Engineer: The target is a Streptomyces peptidoglycan binding-like domain-containing protein, possibly just one domain of it: MLRLGDDDPEVLELQLRLNQLGFYYGDFDQNFDDQVEEAVIAFQKKRDIPEEKEKRGVYGFVTRTQLESETKEP

The starting antibody Fv, numbered sequentially along each chain, is: VH: DVKLQESGGGLVQPGGSLKLSCAASGFTFSDYKMSWVRQTPEKRLEWVAYIDDDGSIIYYPDTVKGRFTISRDNAKNTLYLQMNSLKEDTAMYYCARHPLQDKDDRILDVWGAGTTVTVSS VL: DIQMTQSPSSLSASLGGKVTITCKASQDIFGFVAWYQHKPGKGPRLLIHYTSTLQPGIPSRFSGSGSGRDYSFSISNLEPEDIATYYCLQKLLPLTFGGGTKLEIK

This is the structural model for those sequences.
Amino acid sequence: MLRLGDDDPEVLELQLRLNQLGFYYGDFDQNFDDQVEEAVIAFQKKRDIPEEKEKRGVYGFVTRTQLESETKEP
Amino acid sequence: DVKLQESGGGLVQPGGSLKLSCAASGFTFSDYKMSWVRQTPEKRLEWVAYIDDDGSIIYYPDTVKGRFTISRDNAKNTLYLQMNSLKEDTAMYYCARHPLQDKDDRILDVWGAGTTVTVSS
Amino acid sequence: DIQMTQSPSSLSASLGGKVTITCKASQDIFGFVAWYQHKPGKGPRLLIHYTSTLQPGIPSRFSGSGSGRDYSFSISNLEPEDIATYYCLQKLLPLTFGGGTKLEIK
């Protein structure tokens, strides 16, 4: 589970996958900043991921499963 | 039989406007993300606009942001580029198709033959 | 934005020979590179994607390799139809292209 403030190699993968779909155009620096959070929220809304299944702006299992199904592993 | 055909290019004065069209055939246009790419007189290729399948995600580089508008009409299988306040925009303009799923990794797999825009006084 | 530096800008080679074109990215692009052939009057044609994967219908004499920031594209057994300009493209958005390489066959 990744969220605002995390600095983790998995954030780099998240940034690259969100970029592939056009949700993220910021730096690929493995820093989960406000721009990454906004991109996660936009993706969750676009895919109709219910807030009760995963909090907006948090990259957990539900959001990860959907994002990885649509993107190429870097 | 997958085909993209651009039209609407021509000669225009600085500060003028022009609208390009790209007709798509041979595939389900509404399922595909699309781009406009231009080739400058120096033979450089530049990505100038992006739109996703339903038009909800759009991107422009800073060089054209605020001046160019990409749009699509999925019922007509047509991609558009509205270009305003033209200046250093002389180029051959291509429409190009992104892959159906990004994990397929064939980014711009089908291109049209292009339409020429010339900006001169 | 990621810059792609493509070399050489032009080259000339003999029929049946081999040529190699390189692109260097300004940062790691994780293998997200494609190679295009462009002939006058036509749209660019995708040859190779994700570093080394041939597009269906492209002859195996076209090849690609590389990692990190450094990528190469080669044509072996050159044929007259290979006269064209070749471009690399990095897939990370925003998309950016190399400056192109004009290939002539003597």

Analyst: Every structure and effect here comes from comparing computed models, and none is measured.

Engineer: I'll prefix heavy and light chain residues with H: and L:, leaving the target's bare. True or false: H:D102L/H:D105S/L:L92T would favor binding relative to the start.

Analyst: False; it is predicted to disfavor binding strongly. Originally, H:D102 in CDR-H3 rests against L21, H:D105 grazes K72, and L:L92 in CDR-L3 lies against L16 and F28. The variant has no reliable placement on the target. A small, polar threonine may suit that hydrophobic patch poorly, but the replacements can't be judged separately. The start remains the working design.

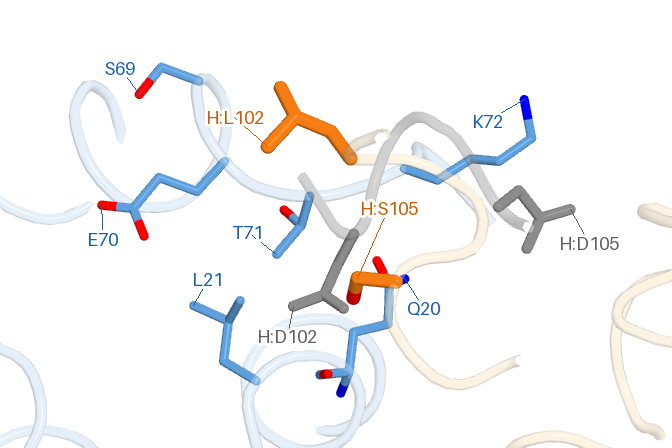
H:D102L/H:D105S laid onto the earlier pose near L21 and K72, with old side chains gray, new ones orange and target residues blue. Here and below, any dashes link polar atoms that lie close in one sampled model; the discussion ignores those that don't recur across predictions.

Engineer: How does L:F30Y change affinity?

Analyst: It probably raises it. In CDR-L1, phenylalanine touches the helical residues L12 and L16, while tyrosine keeps only L16. The added hydroxyl may suit a partly exposed position, though the contacts don't explain the gain. L:Y30 enters the working design.

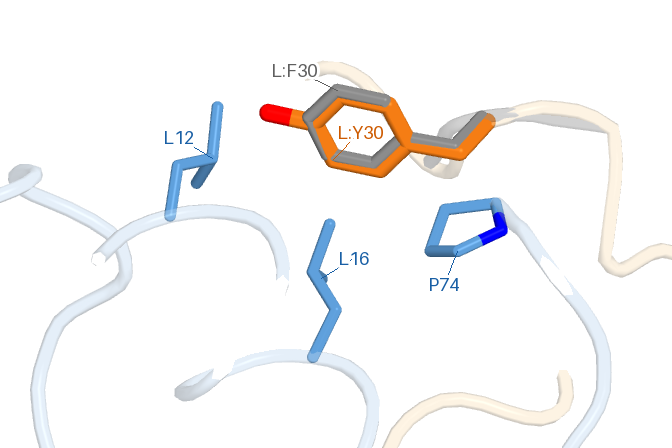
L:F30Y beside target L12, L16 and P74.

Engineer: Is H:R106L a neutral change?

Analyst: No, it is predicted to be very detrimental. This CDR-H3 arginine has no lasting contact with the target, whereas leucine reaches Q20, and H:I57 gains a contact with K46. Those additions don't account for the drop, and arginine stays for now.

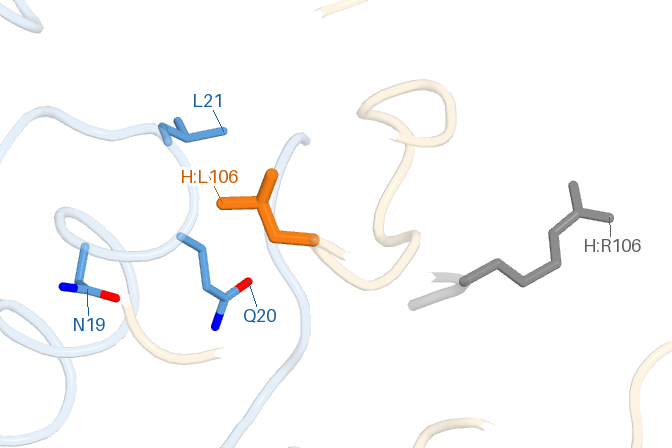
H:R106L near target N19, Q20 and L21, with the old binder laid onto the new pose.

Engineer: Verdict on L:Y30K/L:L93F/L:P94A?

Analyst: Strongly detrimental in the prediction. In the working design, L:Y30 covers L16, L:L93 touches N19 and Y25 while its backbone hydrogen bonds to N19, and L:P94 meets Y25. The model can't place the variant with confidence. Putting a charge beside a leucine or loosening CDR-L3 by removing proline could each contribute. We keep none of it.

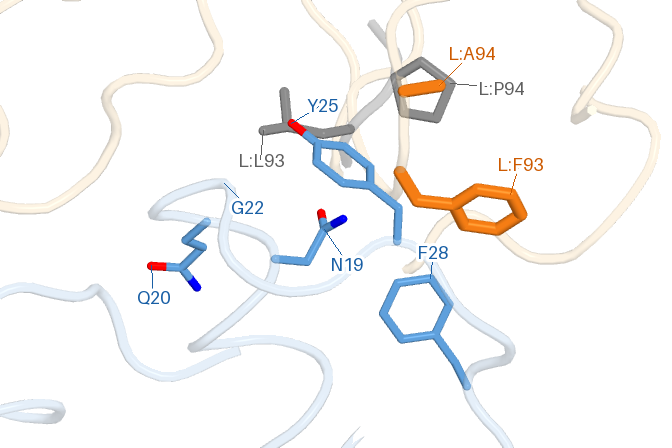
L:L93F/L:P94A near target N19, Y25 and F28.

Engineer: Would the H:P99D/H:D105N/L:K91L variant bind less well than the working design?

Analyst: No, it is expected to bind better. H:99 makes no stable contact either way, H:105 gives up its contact with K72, and L:91, formerly out of contact, now brushes N19. Elsewhere, H:K103 gains E70 and H:R106 gains Q20. That suggests CDR-H3 settles differently against the target's helices, though no single replacement can take the credit. All three carry forward.

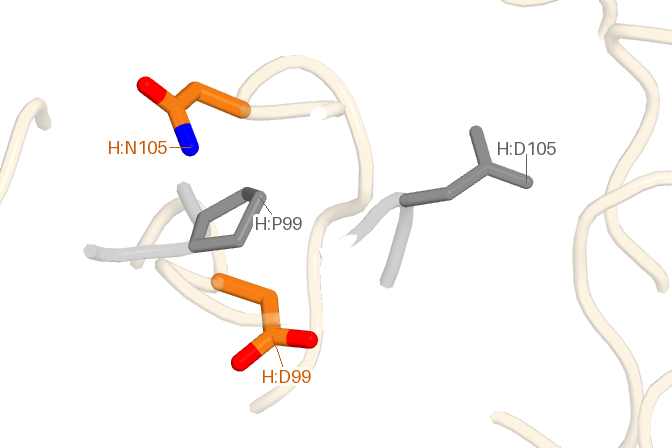
H:D105N/H:P99D with the old binder laid onto the new pose and no target residue close enough to draw.

Engineer: True or false: L:F32Y would favor binding.

Analyst: False; the model has it disfavoring binding. This CDR-L1 phenylalanine sits against K72 and P74 in a target loop. Tyrosine only skims Q20, E73 and P74, and L:L92 loses L16. The site seems to suit a plain nonpolar ring, with little room for a hydroxyl, so phenylalanine stays.

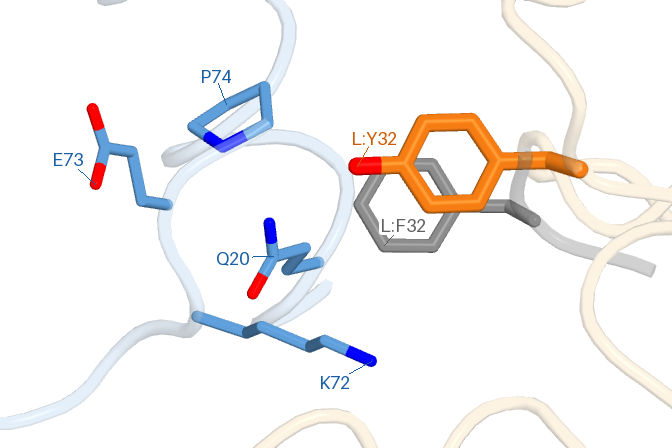
L:F32Y among target Q20, K72, E73 and P74.

Engineer: What does L:Y30S/L:F32E/L:Y50F do to affinity?

Analyst: It probably lowers it a great deal. L:Y30 touches both L12 and L16 in the current model, and serine holds neither. Glutamate at L:32 trades the ring's contacts with K72 and P74 for a salt bridge to K72. L:50, in CDR-L2, still meets K72, but L:L92 loses L16. A likely reading is that an exposed charge pair can't repay so much lost nonpolar contact. The set is dropped.

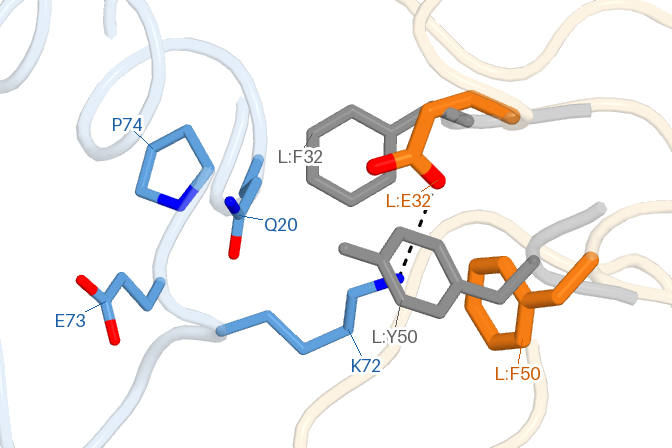
L:F32E/L:Y50F near target K72 and P74.

Engineer: Is H:D31S/H:Q101L/H:R106L neutral for binding?

Analyst: No, it is predicted to be beneficial. H:31 in CDR-H1 and H:101 in CDR-H3 have no steady contact before or after, and leucine at H:106 takes over arginine's contact with Q20. H:N105 gains a hydrogen bond to the E70 backbone, H:I57 reaches G22 and L:F32 reaches Q20, although L:L93 loses its packing against N19. All three join the working design.

H:R106L alone fared badly in the third round, so its effect apparently depends on its surroundings, either these companions or the replacements adopted since.

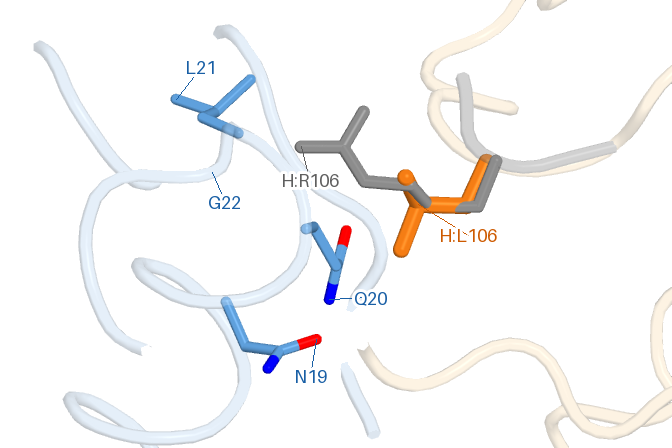
H:R106L beside target N19, Q20, L21 and G22.

Engineer: What's the verdict on H:D104G/H:L106Y/L:Y30L?

Analyst: Highly detrimental, by the prediction. Glycine exchanges H:D104's salt bridge to K72 for a backbone hydrogen bond with E70. Tyrosine at H:106 keeps Q20, adds L21 and hydrogen bonds to the backbone from N19 to G22. L:30, which now spans L12, L16 and P74, retains only L16 as leucine.

H:K103 also shifts its hydrogen bond from the E68 backbone to that of S69, H:N105 loses its bond to E70, and H:I57 leaves G22. The new bonds seemingly don't compensate for those displaced, and the working design stands.

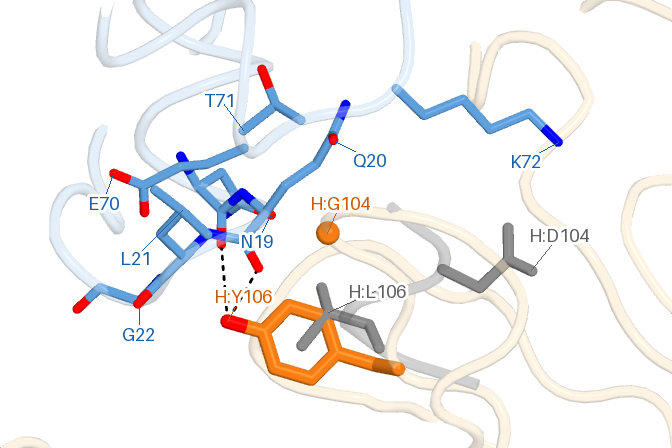
H:L106Y/H:D104G near target Q20, L21, E70 and K72.

Engineer: Would H:D53W/L:Y50W/L:L92Y bind less well?

Analyst: Yes, less well in the model. H:D53 in CDR-H2 forms a salt bridge with K46, which tryptophan hardly reaches. L:W50 still lies against K72, and L:Y92 adds N19 to L16 and F28. H:K33 gains a hydrogen bond to the L21 backbone, but H:I57 loses G22, and H:K103 loses S69 and its bond to E68. Removing an acid beside K46 is one plausible cost, and the bulkier rings may shift the fit. None is kept.

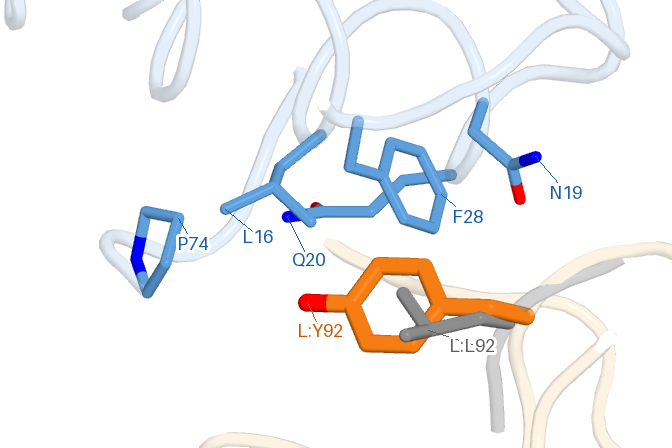
L:L92Y beside target L16, N19 and F28.

Engineer: True or false: H:K33S/H:K103P/L:Y30F would favor binding.

Analyst: False; binding is predicted to suffer greatly. H:33 in CDR-H1 loses a faint contact with L21, and L:F30 keeps L12 and L16 but not P74. H:K103 lies along S69 to K72, where a target helix gives way to a loop, and hydrogen bonds to the E68 backbone. Proline only grazes E70 to K72. That looks like the biggest loss, though this round can't isolate it. The working design is unchanged.

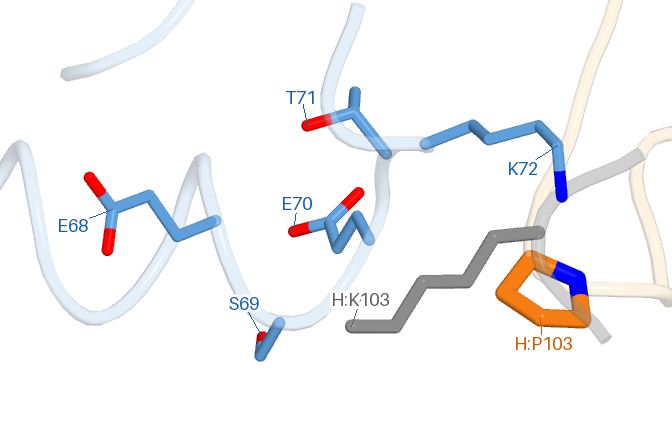
H:K103P along target E68 to K72.

Engineer: How does L:L93K affect affinity?

Analyst: It probably lowers it. Lysine preserves leucine's backbone hydrogen bond to N19 and its contact with Y25, and adds a bond to the Q20 backbone. However, H:S56 loses its hydrogen bond to K46. Perhaps partly burying the charge is costly, or the binder shifts a little. Leucine stays.

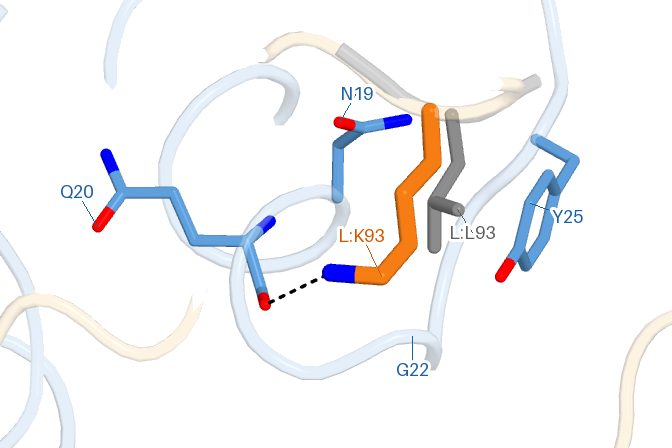
L:L93K near target N19, Q20 and Y25.

Engineer: Is H:L100I a neutral change?

Analyst: Yes, it is predicted to be about neutral. Neither of these similar hydrophobic residues holds a contact with the target from this CDR-H3 position. H:N105 picks up L21 without evident benefit, so we retain leucine.

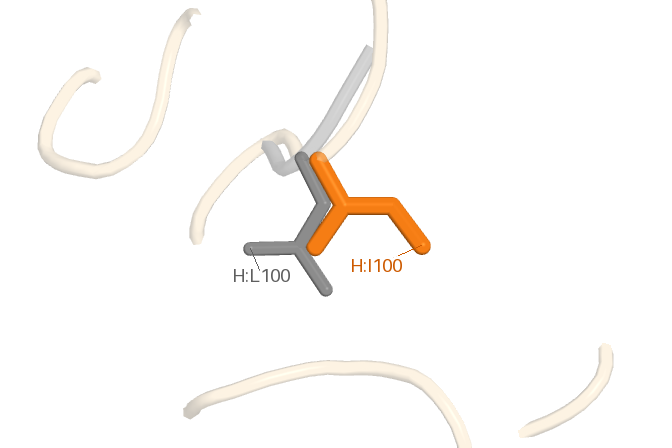
H:L100I, with no target residue near enough to draw.

Engineer: Verdict on H:N105Q/H:L106N/L:P94M?

Analyst: Detrimental, as computed. H:N105 touches Q20 and bonds to the E70 backbone; glutamine instead touches L21 and makes a backbone bond with Q20. Asparagine at H:106 keeps Q20 and adds hydrogen bonds to N19, while L:94, by now out of contact, reaches Y25 as methionine.

Elsewhere, H:K33 bonds to the L21 backbone, H:S56 loses its bond to K46, and H:K103 swaps its bond from E68 to S69. CDR-H3 may be drawn out of a better arrangement. We leave the set behind.

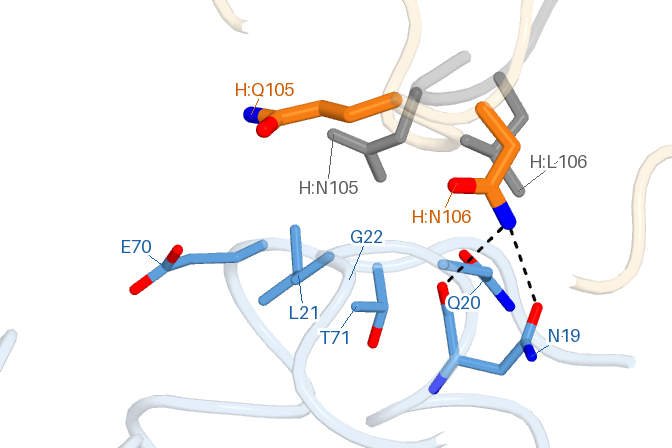
H:N105Q/H:L106N near target N19, Q20, L21 and E70.

Engineer: Would H:K103P by itself bind less well than the working design?

Analyst: Yes, it is expected to bind far less well. Proline touches T71 and K72 and allows a backbone hydrogen bond with K72, but lysine's bond to E68 and its contacts with S69 and E70 are gone. This replacement alone is therefore enough for a large drop. A long, positive side chain plausibly suits the exposed carbonyls and glutamates at the helix end, and proline may also constrain CDR-H3. Lysine stays.

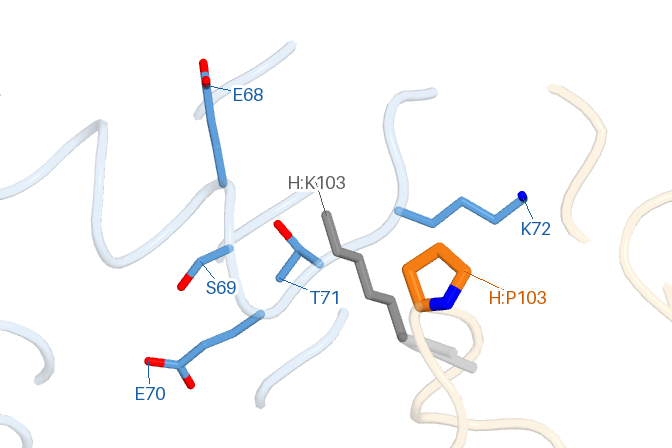
H:K103P beside target E68, S69, E70, T71 and K72.

Engineer: True or false: H:I57V/H:N105E/L:Y50H would favor binding.

Analyst: False; it would sharply disfavor predicted binding. Valine in CDR-H2 keeps the contacts with G22 and F23, and histidine keeps K72, though both are smaller than what they replace. Glutamate at H:105 loses the bond to E70 and only brushes Q20 and L21. Unlike asparagine's amide, a carboxylate can't donate a hydrogen bond to a backbone carbonyl, which may explain part of the drop. Nothing carries forward.

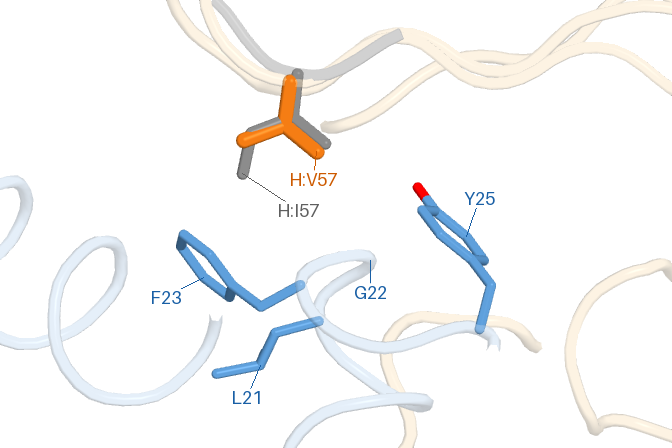
H:I57V near target G22, F23 and Y25.

Engineer: How does H:Y50M/L:Y50R/L:L92Q change affinity?

Analyst: It probably lowers it severely. Beforehand, H:Y50 in CDR-H2 grazes L21, L:Y50 rests against K72, and L:L92 covers L16 and F28. Afterward, no dependable binding arrangement emerges. Arginine could repel K72, and glutamine, like threonine earlier, is polar for that hydrophobic patch, but neither is tested alone. The working design holds.

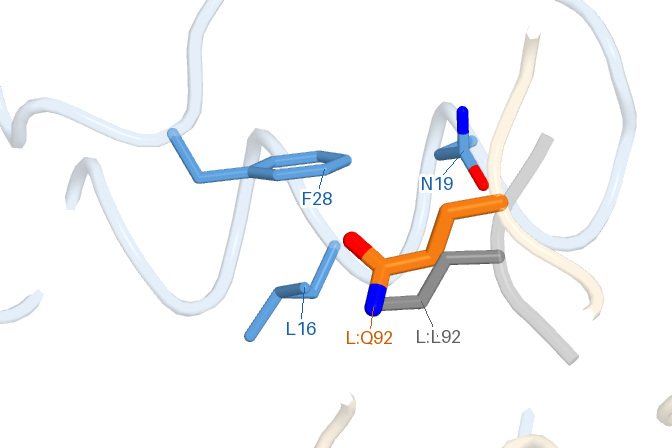
L:L92Q beside target L16, N19 and F28.

Engineer: Which design comes out best overall?

Analyst: The one from round eight, carrying H:D31S/H:P99D/H:Q101L/H:D105N/H:R106L and L:F30Y/L:K91L. Its interface is modelled with confidence, and it is predicted to bind far better than the start: VH: DVKLQESGGGLVQPGGSLKLSCAASGFTFSSYKMSWVRQTPEKRLEWVAYIDDDGSIIYYPDTVKGRFTISRDNAKNTLYLQMNSLKEDTAMYYCARHDLLDKDNLILDVWGAGTTVTVSS VL: DIQMTQSPSSLSASLGGKVTITCKASQDIYGFVAWYQHKPGKGPRLLIHYTSTLQPGIPSRFSGSGSGRDYSFSISNLEPEDIATYYCLQLLLPLTFGGGTKLEIK

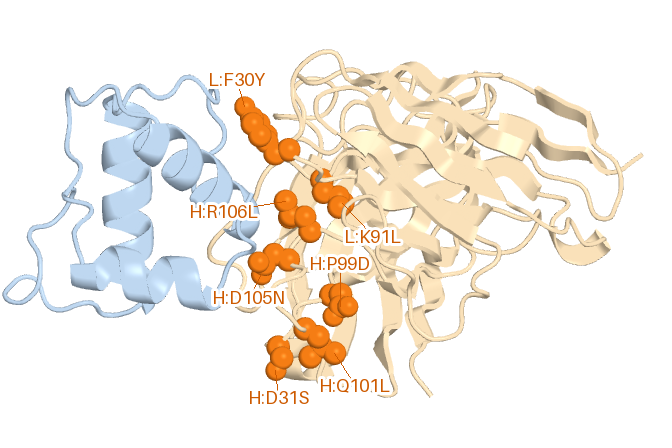
The final complex, with the target pale blue, the binder pale orange and side chains that differ from the start as orange spheres.

Engineer: What does this target want from a binder?

Analyst: The predictions favor rings and nonpolar side chains from the light chain: L:Y30 over L12, L16 and P74, L:F32 against Q20, K72 and P74, L:Y50 at K72, L:L92 on L16 and F28, and L:L93 by Y25 with its backbone bonded to N19.

In CDR-H2, the favored design meets K46 with the acids H:D52, H:D53 and H:D54 and the hydroxyl of H:S56, while H:I57 and H:Y59 cover G22, F23 and Y25. In CDR-H3, it has the long, positive H:K103 reaching E68, the acidic H:D104 paired with K72, and the amide of H:N105 bonded to E70. H:L106 against Q20 works only in a suitable background.

Single replacements argue against proline at H:103, tyrosine at L:32 and lysine at L:93. Combined ones suggest, less firmly, avoiding nonaromatic residues at L:30, polar ones at L:92 and the loss of acids facing K46 or K72. The models repeatedly disfavor new contacts that come at the expense of established ones.